How does a binder grip a stretch of beta sheet where greasy isoleucines and valines lie among charged arginines and glutamates? It has to cover the nonpolar surface while giving partners to any polar groups it takes out of water. That is the problem a nanobody faces on small ribosomal subunit protein uS17 from Planctomycetota. Every structure and outcome here is a computed prediction rather than a measurement.

The target sequence: MSHLSEINVPEKAPRRIGIVESDARDMTRKVVINYSVKHPKYGKYIRRRTVLQVHDAKNESHNGDRVEVAECRPISKTKSWVLTRVVEKAVGSE

The starting nanobody: QVQLVESGGGLVQAEGSLRLSCLVSGDISYYNYLGWYRQAPGKQREFVARISLEGSTYYADSVRGRFTISKDNSKKTLYLQMGSLQPEDTAVYYCRLLGTESYWGQGTQVTVSS

Computed backbone of the complex, before any changes:
Amino acid sequence: MSHLSEINVPEKAPRRIGIVESDARDMTRKVVINYSVKHPKYGKYIRRRTVLQVHDAKNESHNGDRVEVAECRPISKTKSWVLTRVVEKAVGSE
Amino acid sequence: QVQLVESGGGLVQAEGSLRLSCLVSGDISYYNYLGWYRQAPGKQREFVARISLEGSTYYADSVRGRFTISKDNSKKTLYLQMGSLQPEDTAVYYCRLLGTESYWGQGTQVTVSS
């Protein structure tokens, strides 16, 4: 049993916005999040970059897409995030 | 904040060429892609091309083979070399930084006459 046809995502699960940087694997996407955090002492913003392995059961997201992902119970050893929606397609109209 | 300034637009004859530039005021290393979009009169803005930090390129079908996207990290500049231009390429061209947050330039007009 490598996956379920549907992943239960709690309503309050943490959600993030990122960019799909690889869609080479079946049902799996590399999603990269760049963001800024305010330094707690100096007040300046520090840039950060996080790489997530994301489950995309329907293979609906592709390289360049801006996506929303939600944290879930681990689907596999390295995959504990699921695609919740495609926010913006890379090749479509704006 | 980050600022993007496009240049290089203008009037050109059909089958001609233009090179667009986009100067970025900030560090481009935190964005997933740099890209070009365009908007013709009365139409929605559409994707033209994008380039990743590592140099991988992607093109809209309508421009593949005619346009080339490139960048120069040391000059913080994104380029679009446009060849074999046709009247339907007439549009305002926008550069874009694409990441979790994205930014747009002000646009540069390209007009292709027959």

Residues are numbered sequentially along each chain, not by an antibody scheme. Each mutant is made from, and compared with, the incumbent, meaning the best design so far.

## Position 50

Arg50, in the binder's CDR2 loop, hydrogen-bonds to the backbone and side chain of target Asn63. How would a mutant differing only by arginine 50 to lysine compare?

Its predicted affinity is far lower, and no reliable binding arrangement emerges. With Asn63 as the partner, lysine's amine probably cannot reproduce the hydrogen bonding of arginine's broad guanidinium group. The starting design stays.

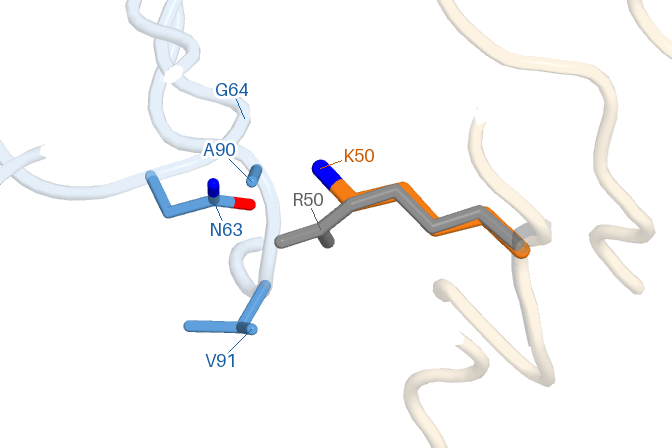
Arginine 50 to lysine, overlaid on the earlier pose, with the old side chain gray, the new one orange and target Asn63, Gly64, Ala90 and Val91 blue. The close-ups each come from a single predicted structure, whose polar contacts are dashed; the description keeps to bonds found in a majority of the models.

## Positions 33 and 50

Binder Tyr33, in CDR1, lies against target Ile19 and Gly64 and, like binder Arg50, hydrogen-bonds to target Asn63. What would you expect from tyrosine 33 to asparagine with arginine 50 to leucine?

Expect much weaker binding, with the nanobody's placement uncertain. Losing either the ring or arginine's hydrogen bonds could be responsible.

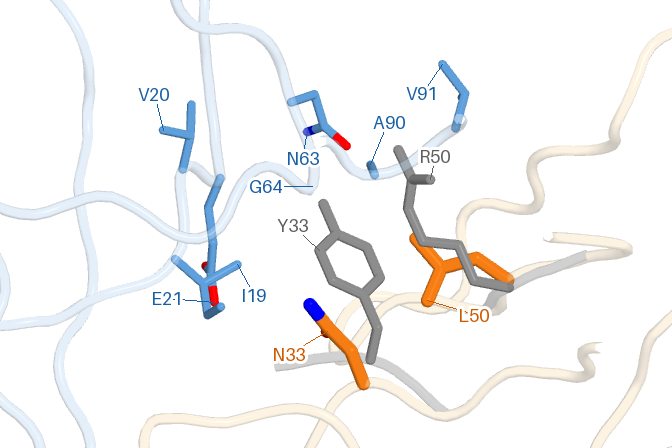
Tyrosine 33 to asparagine and arginine 50 to leucine, overlaid on the earlier pose near target Ile19, Asn63 and Gly64.

## Position 33

Does tyrosine 33 to glutamine alone, replacing the ring that meets target Ile19, Asn63 and Gly64, weaken or strengthen binding?

It greatly weakens predicted binding and leaves the complex poorly defined. Glutamine can hydrogen-bond, but probably lacks the flat surface that suits this patch.

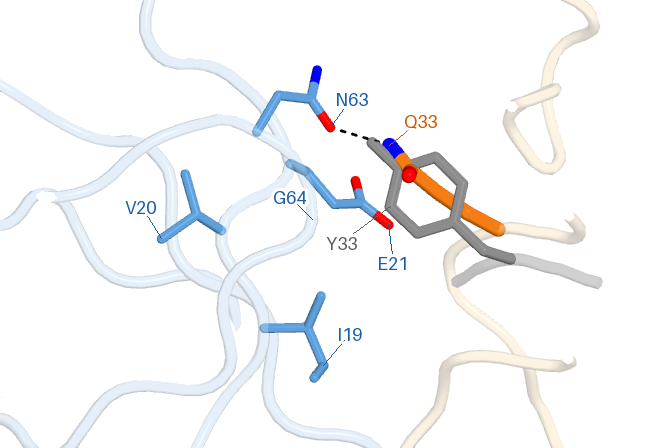
Tyrosine 33 to glutamine beside target Ile19, Glu21, Asn63 and Gly64.

## Position 100

Thr100, in the binder's CDR3, rests on target Ile17 and hydrogen-bonds to the backbone of target Asn34, while its own backbone bonds to target Arg66. How would affinity compare after threonine 100 to leucine?

Computed affinity is far lower, with no dependable pose. Leucine lacks the hydroxyl, and its bulk may push the loop away from the target's strands.

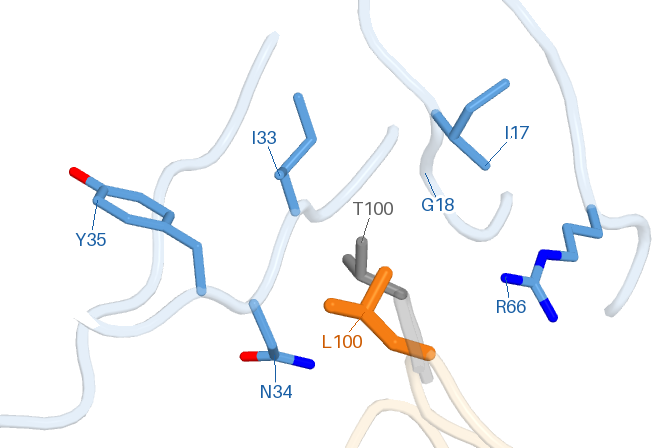
Threonine 100 to leucine among target Ile17, Asn34 and Arg66.

## Positions 29 and 102

Binder Ser29, in CDR1, has no lasting target contact, and Ser102, in CDR3, only grazes target Arg66. What would you expect from serine 29 to lysine with serine 102 to threonine?

Expect stronger binding; this mutant becomes the incumbent. Lys29 still has no regular partner and Thr102 only brushes Arg66, though binder Tyr30 now reaches target Arg48. The changed residues' contacts do not explain the gain, and neither can be credited alone.

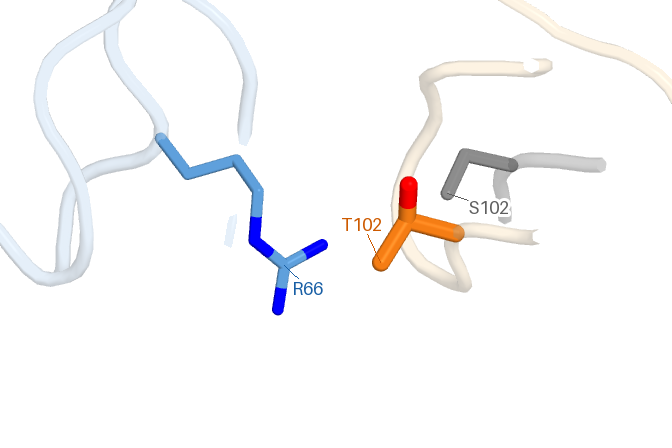
Serine 102 to threonine near target Arg66.

## Positions 30 and 98

Binder Tyr30, in CDR1, lies across target Asn34, Tyr35 and Arg47 through Arg49, while Leu98, in CDR3, touches target Ile19 and Arg66. Does tyrosine 30 to threonine with leucine 98 to glutamine weaken or strengthen binding?

The pair sharply weakens modelled binding, and no clear docking remains. A polar amide against Ile19 is a plausible cost, but its effect cannot be separated from the threonine's.

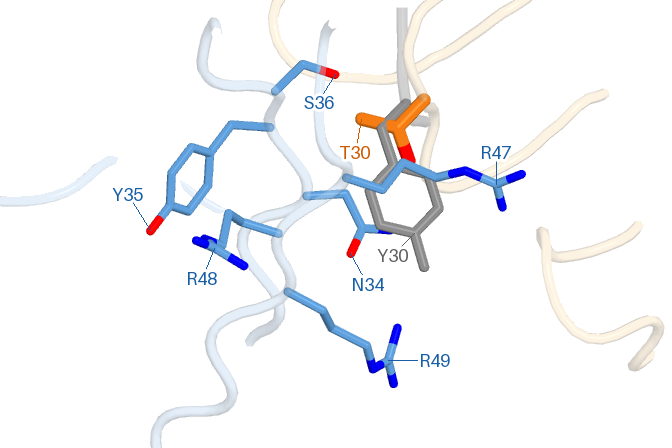
Tyrosine 30 to threonine near target Asn34, Tyr35 and Arg47 through Arg49.

## Leucine at 32

Asn32, in the binder's CDR1, touches target Ile19 and hydrogen-bonds to target Glu21 and the backbone of target Val32. How would a mutant with only asparagine 32 to leucine compare?

Predicted affinity is far lower, and the binder cannot be placed reliably. Leucine is similar in size, which suggests that the amide's hydrogen bonding is what matters.

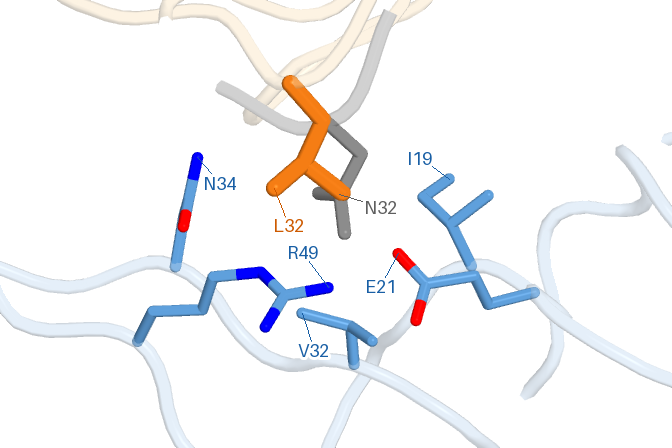
Asparagine 32 to leucine beside target Ile19, Glu21 and Val32.

## Phenylalanine at 32

What would you expect from asparagine 32 to phenylalanine, putting a ring where the amide meets target Ile19, Glu21 and Val32?

Expect much weaker binding, without a trustworthy structure. The ring offers no equivalent hydrogen bonds and may also crowd the target's strand.

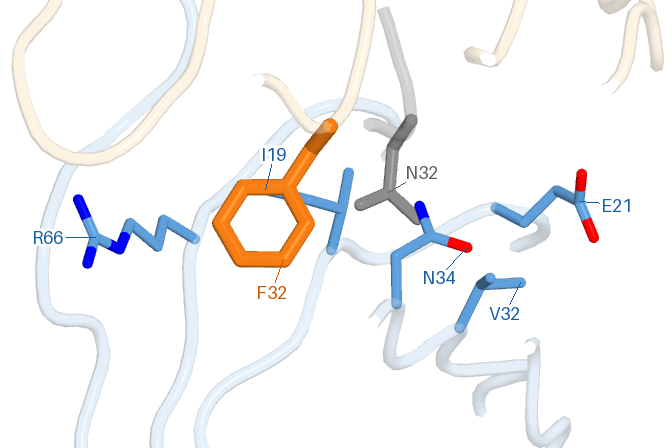
Asparagine 32 to phenylalanine near target Ile19, Glu21, Val32 and Asn34.

## Position 31

Binder Tyr31, in CDR1, hydrogen-bonds through its backbone to target Asn34. Does tyrosine 31 to threonine weaken or strengthen binding?

It weakens predicted binding and leaves the pose in doubt. Threonine has the same backbone atoms, so that contact does not explain the loss; perhaps the ring helps shape the loop.

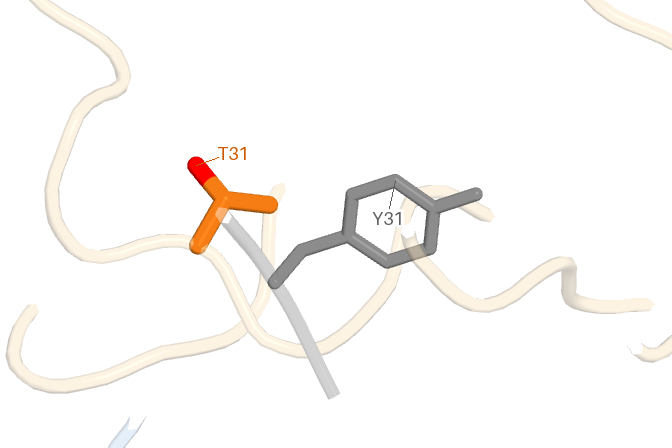
Tyrosine 31 to threonine, with no target residue close enough to be drawn.

## Glutamate at 32

Imagine asparagine 32 to glutamate, replacing the binder's amide beside target Ile19, Glu21 and Val32. How would affinity compare?

It is computed to be far lower, with no settled arrangement. Charged glutamate cannot donate a side-chain hydrogen bond and may repel Glu21. Leucine and phenylalanine lack a donor too, suggesting a shared cause.

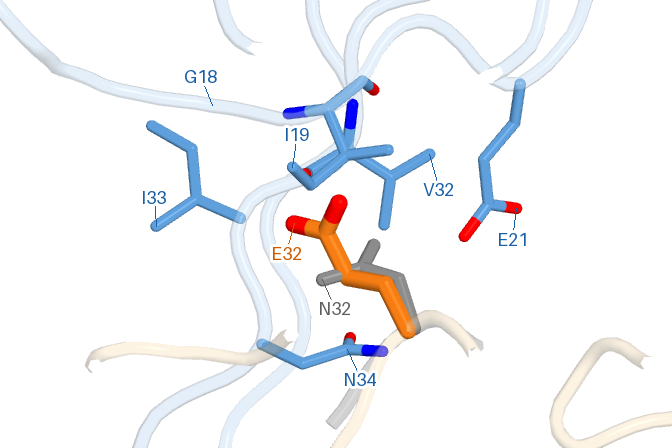
Asparagine 32 to glutamate, overlaid on the earlier pose near target Ile19, Glu21 and Val32.

## Position 98

Binder Leu98 sits against target Ile19 and Arg66. What would you expect from leucine 98 to phenylalanine?

Expect far weaker binding and an ill-defined complex. Both residues are nonpolar, so shape probably matters here: the larger, rigid ring may not fit where leucine does.

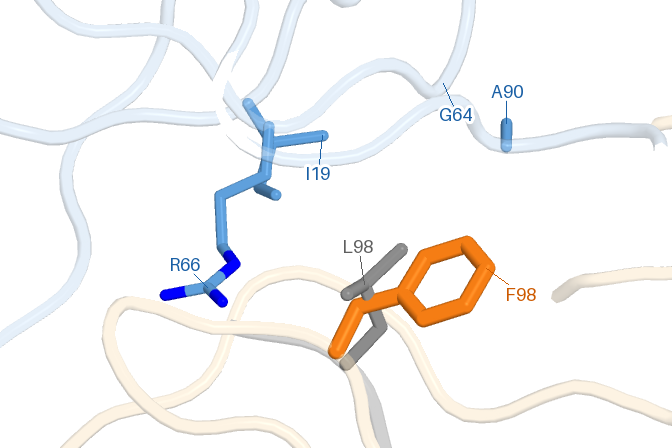
Leucine 98 to phenylalanine near target Ile19, Gly64, Arg66 and Ala90.

## Position 30

Does tyrosine 30 to serine, replacing the ring that spans target Asn34, Tyr35 and Arg47 through Arg49, weaken or strengthen binding?

It greatly strengthens predicted binding, and the mutant becomes the incumbent. Ser30 touches only Asn34 and Tyr35, while the backbone of binder Lys29 gains a hydrogen bond to target Ser36. The binder's framework residues Tyr37 and Arg45 replace its Phe47 against target Val91, and binder Tyr33 loses its packing with target Glu21 and its bond to target Asn63.

A small side chain may let CDR1 settle along the target's strand, shifting the whole nanobody. The earlier threonine is also small, but it is branched and comes with a second change.

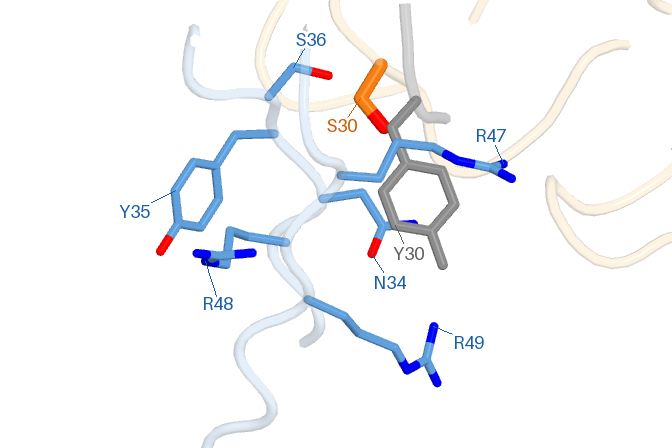
Tyrosine 30 to serine near target Asn34, Tyr35, Ser36 and Arg47.

## Positions 30 and 96

Binder Ser30 touches target Asn34 and Tyr35, and Arg96, in CDR3, forms a salt bridge with target Glu88. How would a mutant with serine 30 to aspartate and arginine 96 to methionine compare?

Its modelled affinity is far lower, and its placement is unclear. Methionine cannot keep the salt bridge, and aspartate may bring charge into a tight space; either could account for the drop.

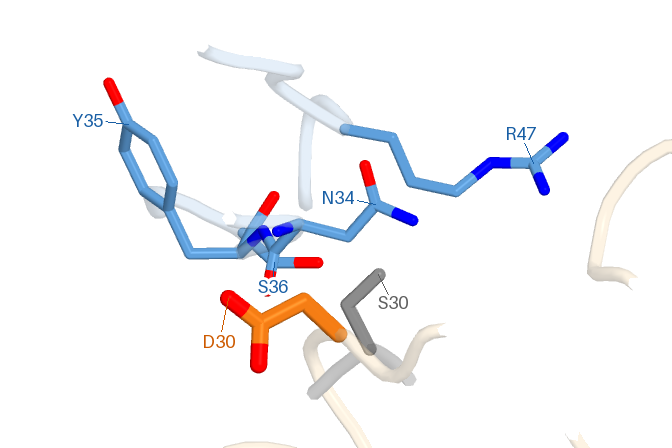
Serine 30 to aspartate, overlaid on the earlier pose near target Asn34, Tyr35 and Ser36.

## Position 29

Binder Lys29 now leans on target Tyr45 and bonds through its backbone to target Ser36. What would you expect from lysine 29 to asparagine?

Expect much weaker binding. Asn29 merely skims target Arg47. Binder Tyr37, Arg45 and Trp104 leave target Val91, while binder Tyr33 and Arg50 return to target Asn63. This resembles the starting arrangement, suggesting that lysine's long side chain helps hold the newer one.

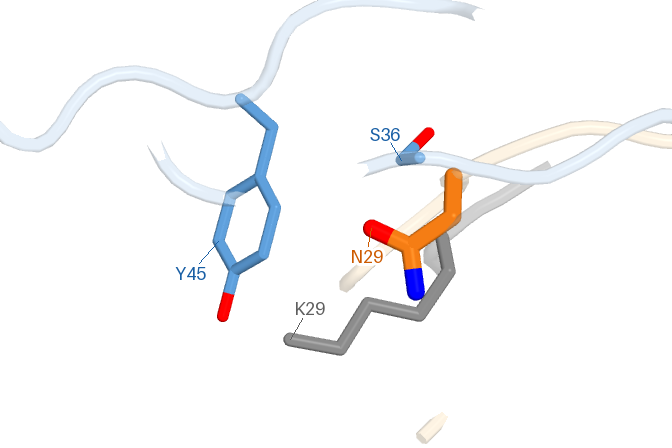
Lysine 29 to asparagine near target Ser36 and Tyr45.

## Lysine at 50

In the incumbent, binder Arg50 forms a salt bridge with target Glu94. Does arginine 50 to lysine weaken or strengthen binding?

It strengthens predicted binding, making this mutant the incumbent. Lys50 keeps the salt bridge and adds a hydrogen bond to Glu94's backbone. Binder Tyr37 and Arg96 also engage Glu94, and binder Thr102 settles against target Arg66, although binder Tyr33 eases off target Ile19.

The same change is heavily penalized in the starting design. The likely difference is the partner: a compact charged amine may suit acidic Glu94 better than neutral Asn63.

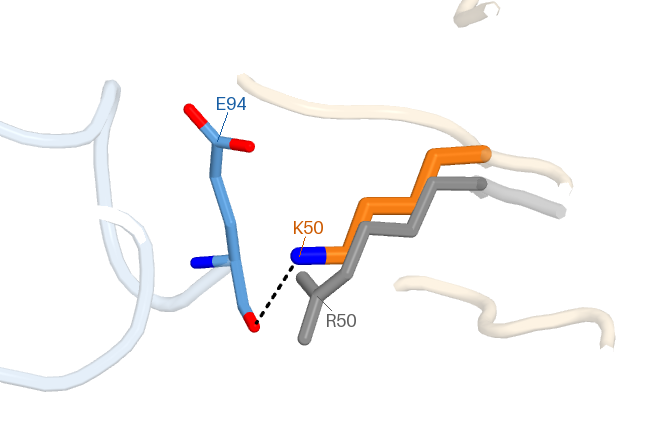
Arginine 50 to lysine beside target Glu94.

## Positions 54 and 96

Binder Glu54, in CDR2, forms a salt bridge with target Arg49, as binder Arg96 does with target Glu88 and Glu94. How would affinity compare after glutamate 54 to glutamine with arginine 96 to serine?

It is predicted to be far lower, with no convincing pose. Losing charge pairs is the likely cause. Both mutants lacking Arg96 fare badly, but neither isolates it.

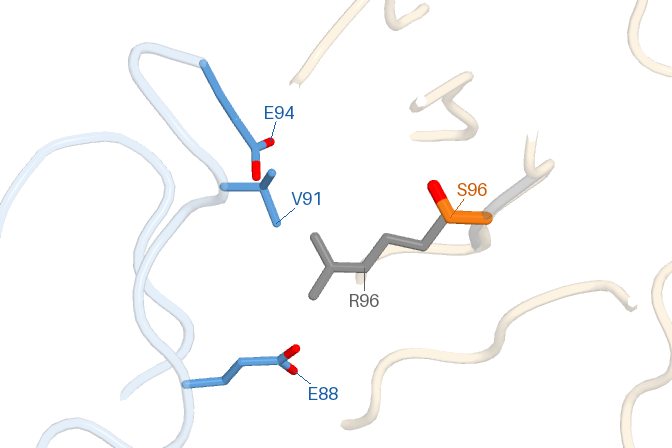
Arginine 96 to serine, overlaid on the earlier pose near target Glu88, Val91 and Glu94.

## Positions 33 and 53

Binder Tyr33 now only brushes target Ile19 and Glu21, while Leu53, in CDR2, rests on target Arg47. What would you expect from tyrosine 33 to tryptophan with leucine 53 to arginine?

Expect far weaker binding and an unresolved interface. The new arginine may repel Arg47, or tryptophan may be too bulky; the pair does not show which.

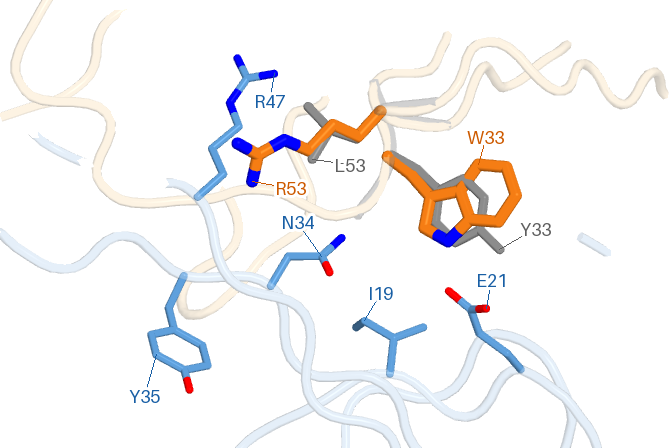
Tyrosine 33 to tryptophan and leucine 53 to arginine near target Ile19, Glu21 and Arg47.

## What does this target want?

The best design carries serine 29 to lysine, tyrosine 30 to serine, arginine 50 to lysine and serine 102 to threonine. It is predicted to bind far better than the start, with a confidently modelled interface.

Its sequence: QVQLVESGGGLVQAEGSLRLSCLVSGDIKSYNYLGWYRQAPGKQREFVAKISLEGSTYYADSVRGRFTISKDNSKKTLYLQMGSLQPEDTAVYYCRLLGTETYWGQGTQVTVSS

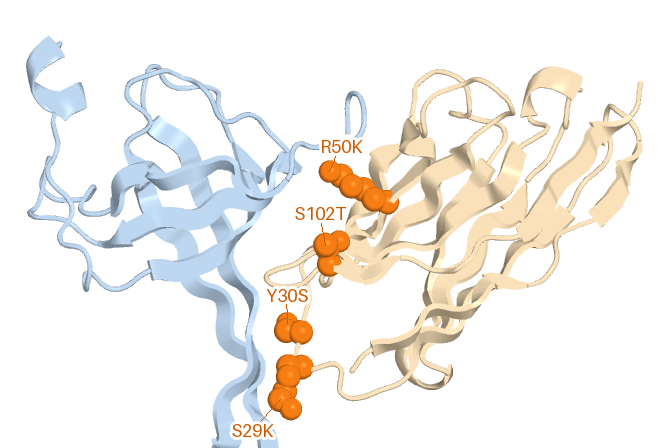
The whole final complex, with the target pale blue, the binder pale orange and the side chains that differ from the start as orange spheres.

The predictions favor a CDR1 that lies close along target Val32 through Ser36, held by hydrogen bonds involving the backbone. In the binder, that means a long lysine at 29, a small serine at 30, tyrosine at 31 and asparagine's donor amide at 32. Over target Ile17 and Ile19, they favor leucine at binder position 98 and a small, hydroxyl-bearing threonine at 100.

Around this center, the favored design matches charges: binder Lys50 and Arg96 meet target Glu94, Arg96 also meets target Glu88, and binder Glu54 meets target Arg49. The framework rings of binder Tyr37 and Trp104 cover target Val91, though no mutant tests them.

The predictions disfavor nonpolar or acidic residues at binder position 32, bulkier nonpolar ones at 98 and 100, and, on the evidence of paired changes only, removing the salt bridges. At position 50 they favor arginine when it faces target Asn63 and lysine when it faces target Glu94, so a rejected change can be worth revisiting once the interface shifts.